Researcher: The target is a DUF211 domain-containing protein from Thermoprotei, and the binder is a nanobody, numbered sequentially along its chain.

Target sequence: MIKRLVLDVLIPIKGPSIVDIAENLSRVKGVNAVNITVKEVDVETQNIIVVIEGENIDFGETRVLIEELGGVIHSVDQVVAGKKIVEVPREIYEEL

Starting nanobody: EVQLVESGGGLVQAGGSLRLSCVASGIGAKIYYLAWYRQPPGNERDWVATIVRGYEIYADSVKGRFTVSRDNAKNTLYLQMNSLEPEDTATYYCWDYRRLIWGQGTLVTVSS

The predicted pose of the binder on its target:
């Protein structure tokens, strides 16, 4: 059961906005919350970090919806699965 | 092979209306992940509208004038264009995000 996805996504400048993307992702079954943060902006594209939290999130449906909105998933940076969320301990994070 | 075919373009006076269609053809063809784009003469292709899960998303320049819709039974994507302006003159394309293919386009000319 997936509870969190952290995705590195490229979207075109000409297309649905991060507001449109966040609103549509929040409607996916199992999704409770969406956070989108812009990491970098180029002439034709934006690199965004998409954080999705919820219960039993469907990664396939999430990927398909991002693609329908014109995005491309560059990488899956974090997945949290199971009965509860386990965070990266501060000691491990600080070594990174 | 799947091909996207746009139709419904033509010459119309400012203030008029047109309805564009995009049909997917080929073996096993269904419309997936389609959006409308347009390319004004001598300019780059611009995004117009996307329909996702029954939700419609529009470029600011067309909000309130254009309506995108889908008929899954007919395997067709529509663009209803109202209150047309000369700046809407362009070749209109449908785009399949899953297959990464464009249609051949349909020309819309809006005269003043």

Modeller: Every structure and every effect on binding here comes from prediction, not measurement.

Researcher: What does V52→A/R53→Y/Y97→W do?

Modeller: It is predicted to destabilize the complex. In the starting nanobody, V52 and Y97 both rest against the target's E68, and R53 forms salt bridges with target E61 and E68. The mutant has no reliable placement, so its contacts cannot be read. Losing a positive charge beside those glutamates is a plausible cost, but the mutations cannot be judged separately.

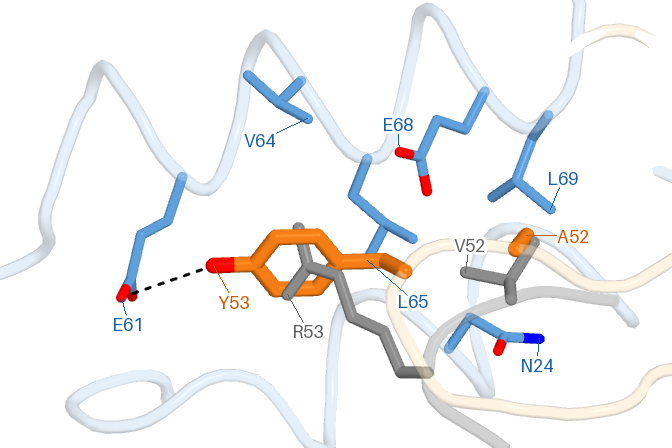
R53→Y and V52→A near target E61, L65 and E68, with old side chains in gray, new ones in orange and target residues in blue. Each close-up shows one of several predicted models, with close polar atoms joined by dashes; the text goes by what most predictions agree on, which may be fewer bonds.

Researcher: And V52→T alone?

Modeller: This is also predicted to destabilize the complex. Threonine keeps valine's branched shape but puts a hydroxyl in place of a methyl at this CDR2 position beside target E68. The binding geometry becomes uncertain. A hydroxyl is costly to bury without a partner, and it may lack one in this setting.

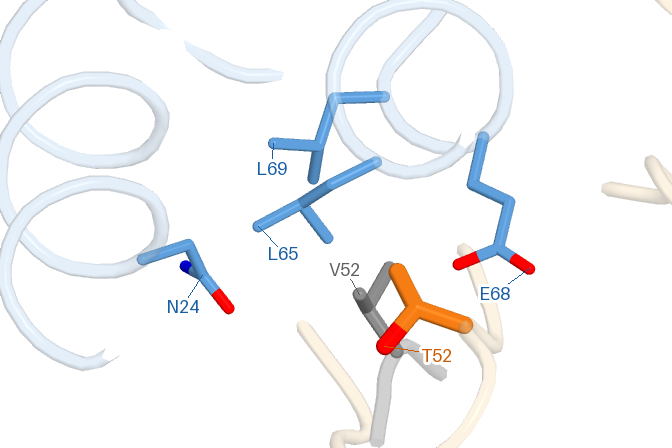
V52→T with target N24, L65, E68 and L69.

Researcher: What about V52→F/R53→F/Y97→T?

Modeller: The prediction is a strongly destabilized complex, with no dependable arrangement of the chains. Phenylalanine cannot reproduce the salt bridges of the binder's R53, and threonine has much less reach than Y97, which touches target E67, E68 and G70. Either could matter, as could the extra bulk at 52.

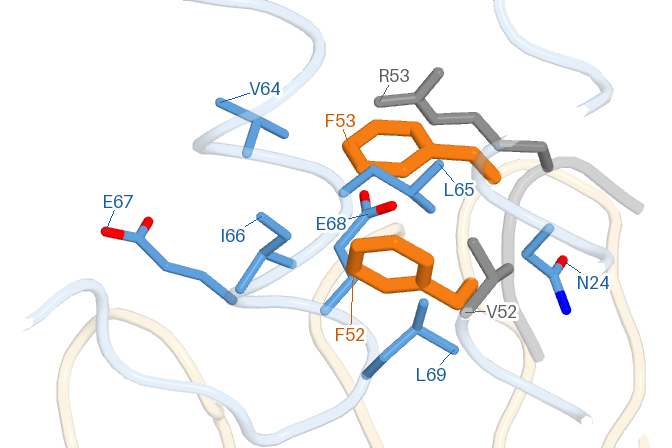
V52→F and R53→F, laid onto the earlier design's pose, near target L65, E68 and L69.

Researcher: How does V52→L fare?

Modeller: It is predicted to destabilize the complex greatly, leaving the docking unresolved. Leucine is hydrophobic like valine, but longer and branched farther from the backbone. I infer that the space against the target helix carrying E68 is sensitive to shape.

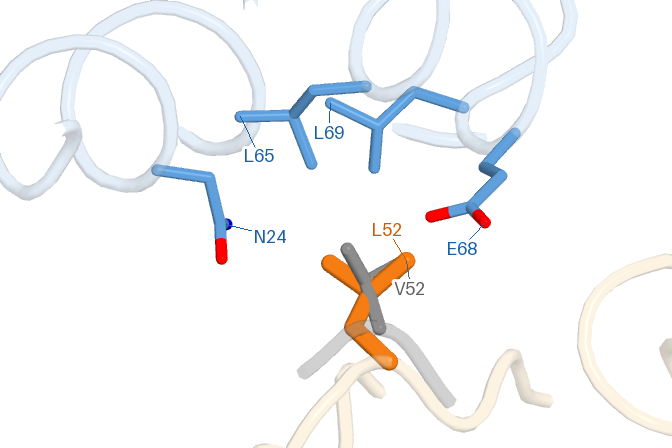
V52→L beside target L65, E68 and L69.

Researcher: What happens with V52→T/Y55→G/I57→A?

Modeller: The complex is predicted to be destabilized, so the starting design remains the running best. In its CDR2, Y55 lies against target R27, and I57 against target P16 and D20. Shortening both removes contact surface, and the mutant cannot be placed reliably. Since V52→T is unfavorable by itself here, this says little about either truncation.

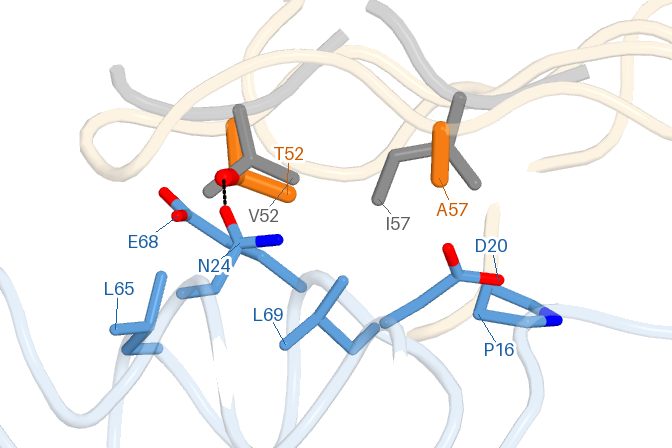
V52→T and I57→A near target P16, D20 and E68.

Researcher: What does Y33→G do in CDR1?

Modeller: It is predicted to stabilize the complex greatly and becomes the running best. The tyrosine touches target V64 and E68, whereas the glycine makes no consistent contact. Elsewhere in the binder, L34 now meets target E68, W47 reaches K14, and Y97 gains a hydrogen bond to E68 while leaving G70. The ring may have been keeping its neighbors from settling, so a residue in contact is not necessarily a useful one.

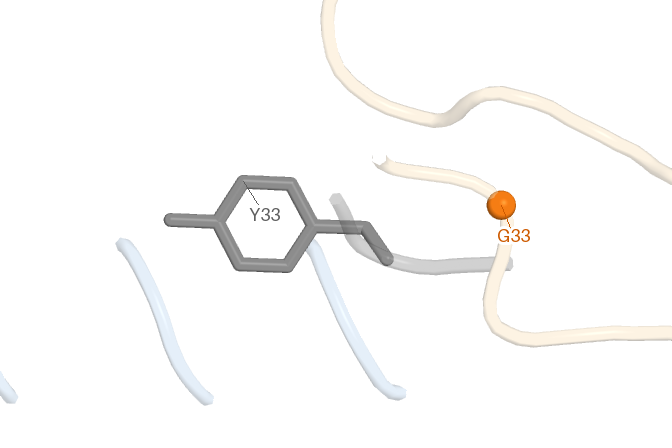
Y33→G, with the old binder laid onto the new pose and no target residue close enough to draw.

Researcher: With G33 in place, what about R53→K/Y55→R/Y97→V?

Modeller: A large destabilization is predicted, and the binding mode is unclear. Lysine keeps the charge of the binder's R53 but offers fewer hydrogen-bonding options. Arginine at 55 could bring a positive charge near target R27, and valine cannot make Y97's hydrogen bond to target E68. None of these possible costs is isolated.

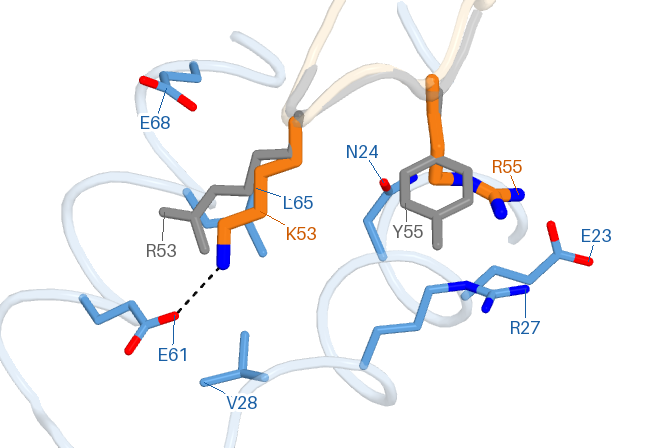
R53→K and Y55→R near target R27, E61 and E68.

Researcher: And G54→V?

Modeller: That is predicted to destabilize the complex severely, although neither residue touches the target consistently. The binder's L34 loses target E68, R53 loses L65, and Y97 trades E67 for G70. Glycine allows backbone angles that valine resists, so the mutation may reshape the CDR2 turn and shift the surrounding contacts.

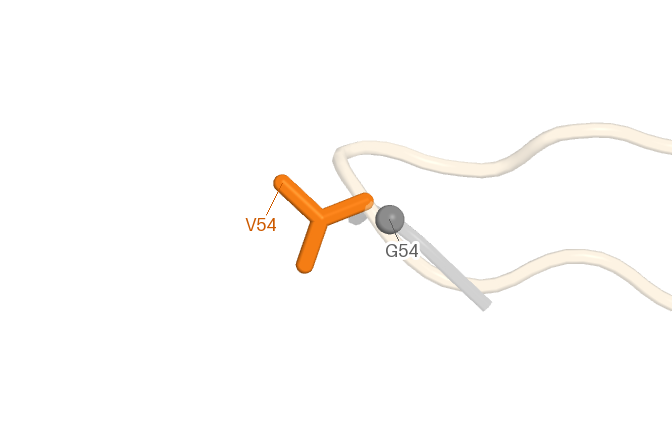
G54→V, with no target residue close enough to draw.

Researcher: How about L34→M/V52→P/Y97→R?

Modeller: This mutant is predicted to destabilize the complex substantially, and no trustworthy geometry emerges. All the replaced binder residues contact target E68 in the running best, and V52 also touches L69. Proline might distort CDR2, and any attraction between the new arginine and the target's glutamates does not rescue the combination.

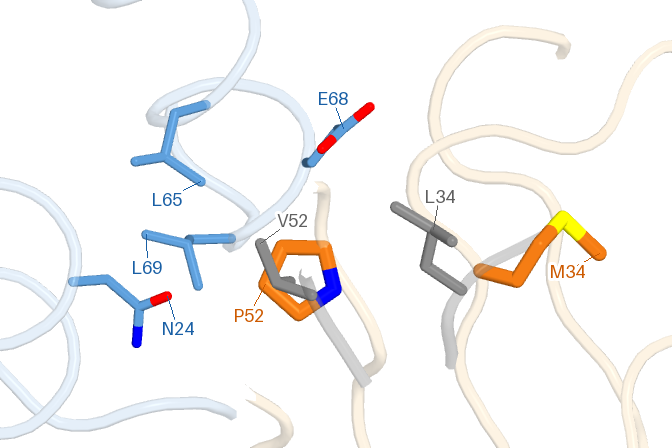
V52→P and L34→M near target L65, E68 and L69.

Researcher: What comes of V52→T/Y55→F/I57→L?

Modeller: It is predicted to destabilize the complex, even though each new side chain gains contact. The binder's T52 adds target L65, F55 adds N24, and L57 adds L69. The binder's R53 gains a backbone hydrogen bond to target E68 but loses its salt bridge to E61 and its contact with L65. With gains and losses mixed, the contacts do not clearly explain the result.

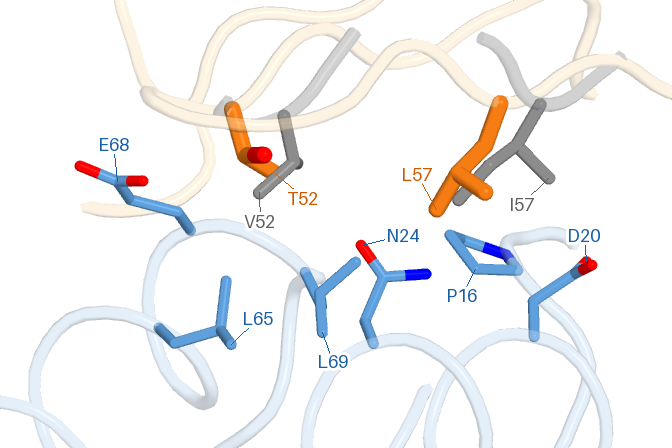
I57→L and V52→T near target P16, D20, L65 and L69.

Researcher: And Y55→G by itself?

Modeller: It is predicted to stabilize the complex and is carried forward alongside G33. The tyrosine's contact with target R27 disappears, and the glycine has none to replace it. However, the binder's Y32 now reaches target E68, and framework Y37 touches K14 and hydrogen-bonds to its backbone. Perhaps a smaller, more flexible CDR2 lets the nanobody sit differently. The binder's R53 again gives up target E61 and L65, so those contacts appear dispensable.

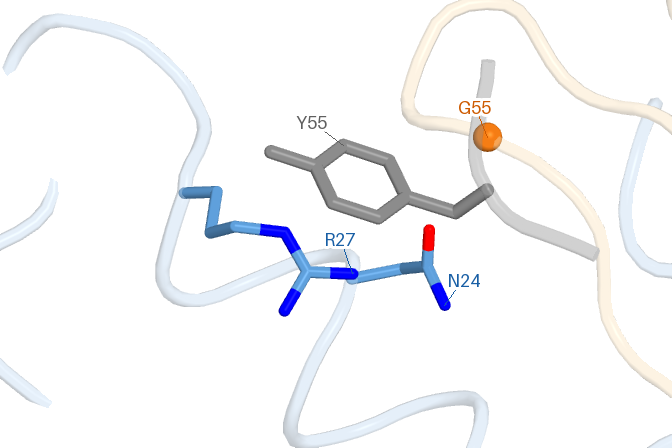
Y55→G with target N24 and R27.

Researcher: From there, what does V52→T/E56→T/Y97→N do?

Modeller: The complex is predicted to be stabilized, making this the running best. The binder's T52 keeps valine's contacts with target L65, E68 and L69 and adds a hydrogen bond to N24. In CDR3, Y97 lay against target L69 and G70, whereas N97 touches E68 and G70 and hydrogen-bonds to the E68 backbone. Position 56 stays clear of the target with either residue. The binder's G54 backbone also gains hydrogen bonds to target N24 and R27.

A partner for the hydroxyl may explain why threonine is acceptable here, unlike in earlier mutants, but no single mutation can take the credit.

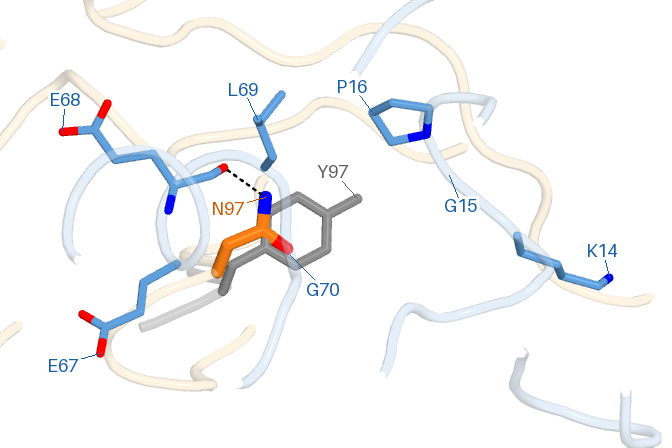
Y97→N beside target E67, E68, L69 and G70.

Researcher: What about G33→N?

Modeller: It is predicted to destabilize the complex sharply. Both glycine and asparagine only graze target E68, yet the binder's G54 loses its hydrogen bonds to target N24 and R27, and N97 no longer rests against E68. Taken with the tyrosine result, this suggests that a side chain at 33 interferes with how the loops fit.

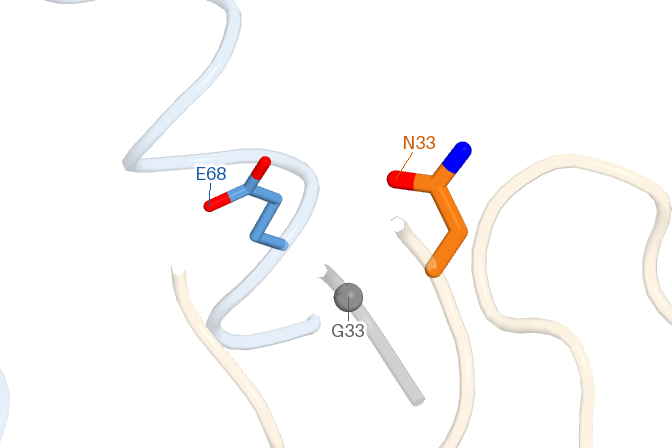
G33→N beside target E68.

Researcher: And I57→S/R98→K/L100→M?

Modeller: Strong destabilization is predicted. The binder's I57 covers target P16, D20 and N24, while serine reaches only D20. In CDR3, R98 lies along target V64, E67 and E68 and forms a salt bridge with E67, despite the like charge of target R63 nearby. Lysine holds none of these contacts, and position 100 is away from the interface either way. The losses at 57 and 98 are the likely causes, in unknown proportions.

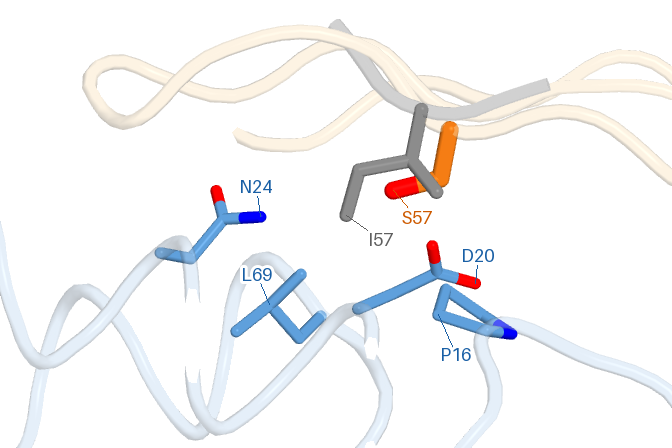
I57→S with target P16, D20, N24 and L69.

Researcher: What does N97→Q do?

Modeller: It is predicted to destabilize the complex. Glutamine still touches target E68, but loses the hydrogen bond to its backbone and the contact with G70. The binder's Y32 also leaves E68. The amide is the same, so the extra methylene probably carries it out of position.

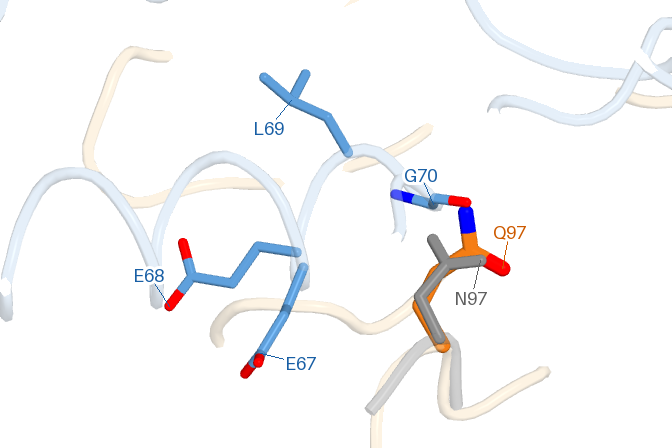
N97→Q near target E68 and G70.

Researcher: How does I57→W fare?

Modeller: The complex is predicted to be greatly destabilized, with no credible docking. Isoleucine fits against target P16, D20 and N24, and a broad, rigid indole may be too large for that space.

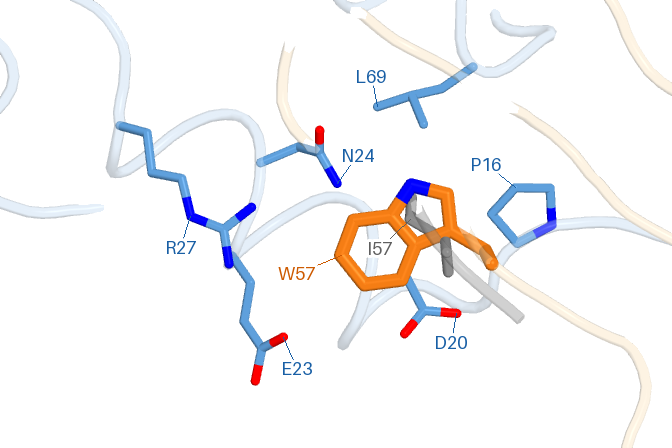
I57→W among target P16, D20, N24 and R27.

Researcher: And I57→M?

Modeller: Predicted stability is essentially unchanged, so I57 stays. Methionine retains target P16, D20 and N24 and also reaches L69, with no clear benefit. The site seems to accommodate a flexible hydrophobic chain of moderate size.

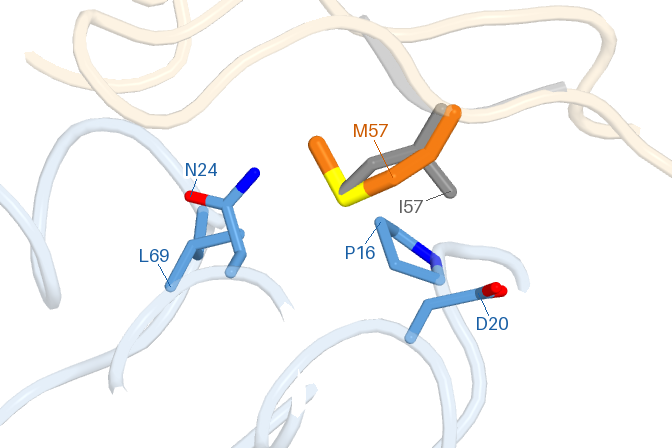
I57→M with target P16, D20, N24 and L69.

Researcher: Which design is best overall?

Modeller: The one carrying Y33→G/V52→T/Y55→G/E56→T/Y97→N. Its complex is predicted to be far more stable than the starting one, and its interface is modelled with confidence.

Final nanobody: EVQLVESGGGLVQAGGSLRLSCVASGIGAKIYGLAWYRQPPGNERDWVATITRGGTIYADSVKGRFTVSRDNAKNTLYLQMNSLEPEDTATYYCWDNRRLIWGQGTLVTVSS

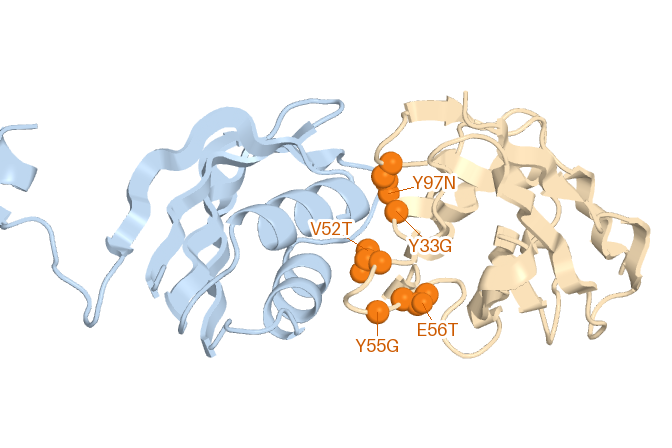
The whole final complex, with the target in pale blue, the binder in pale orange and side chains that differ from the start as orange spheres.

Researcher: What does this target want from a binder?

Modeller: The predictions favor a binder gathered around the target's E68, which Y32, T52, R53, N97 and R98 all contact. They support a compact, branched residue at 52, with threonine favored only in a combination where it bonds to target N24, and asparagine over glutamine at 97. The arginines at 53 and 98 form salt bridges with target E68 and E67, though neither is tested alone. Position 57 suits isoleucine or methionine against target P16, D20 and N24.

The framework holds the target's K14 loop. The binder's E44 and D46 pair with the lysine's charge, Y37 and the R45 backbone hydrogen-bond to that residue, and W47 covers target G15 and P16. These positions are never varied, so their importance is inferred from contacts.

Finally, the predictions favor glycine at binder positions 33, 54 and 55, apparently because it lets the loops settle. They disfavor tyrosine or asparagine at 33, valine at 54, tyrosine at 55, leucine at 52 and tryptophan at 57.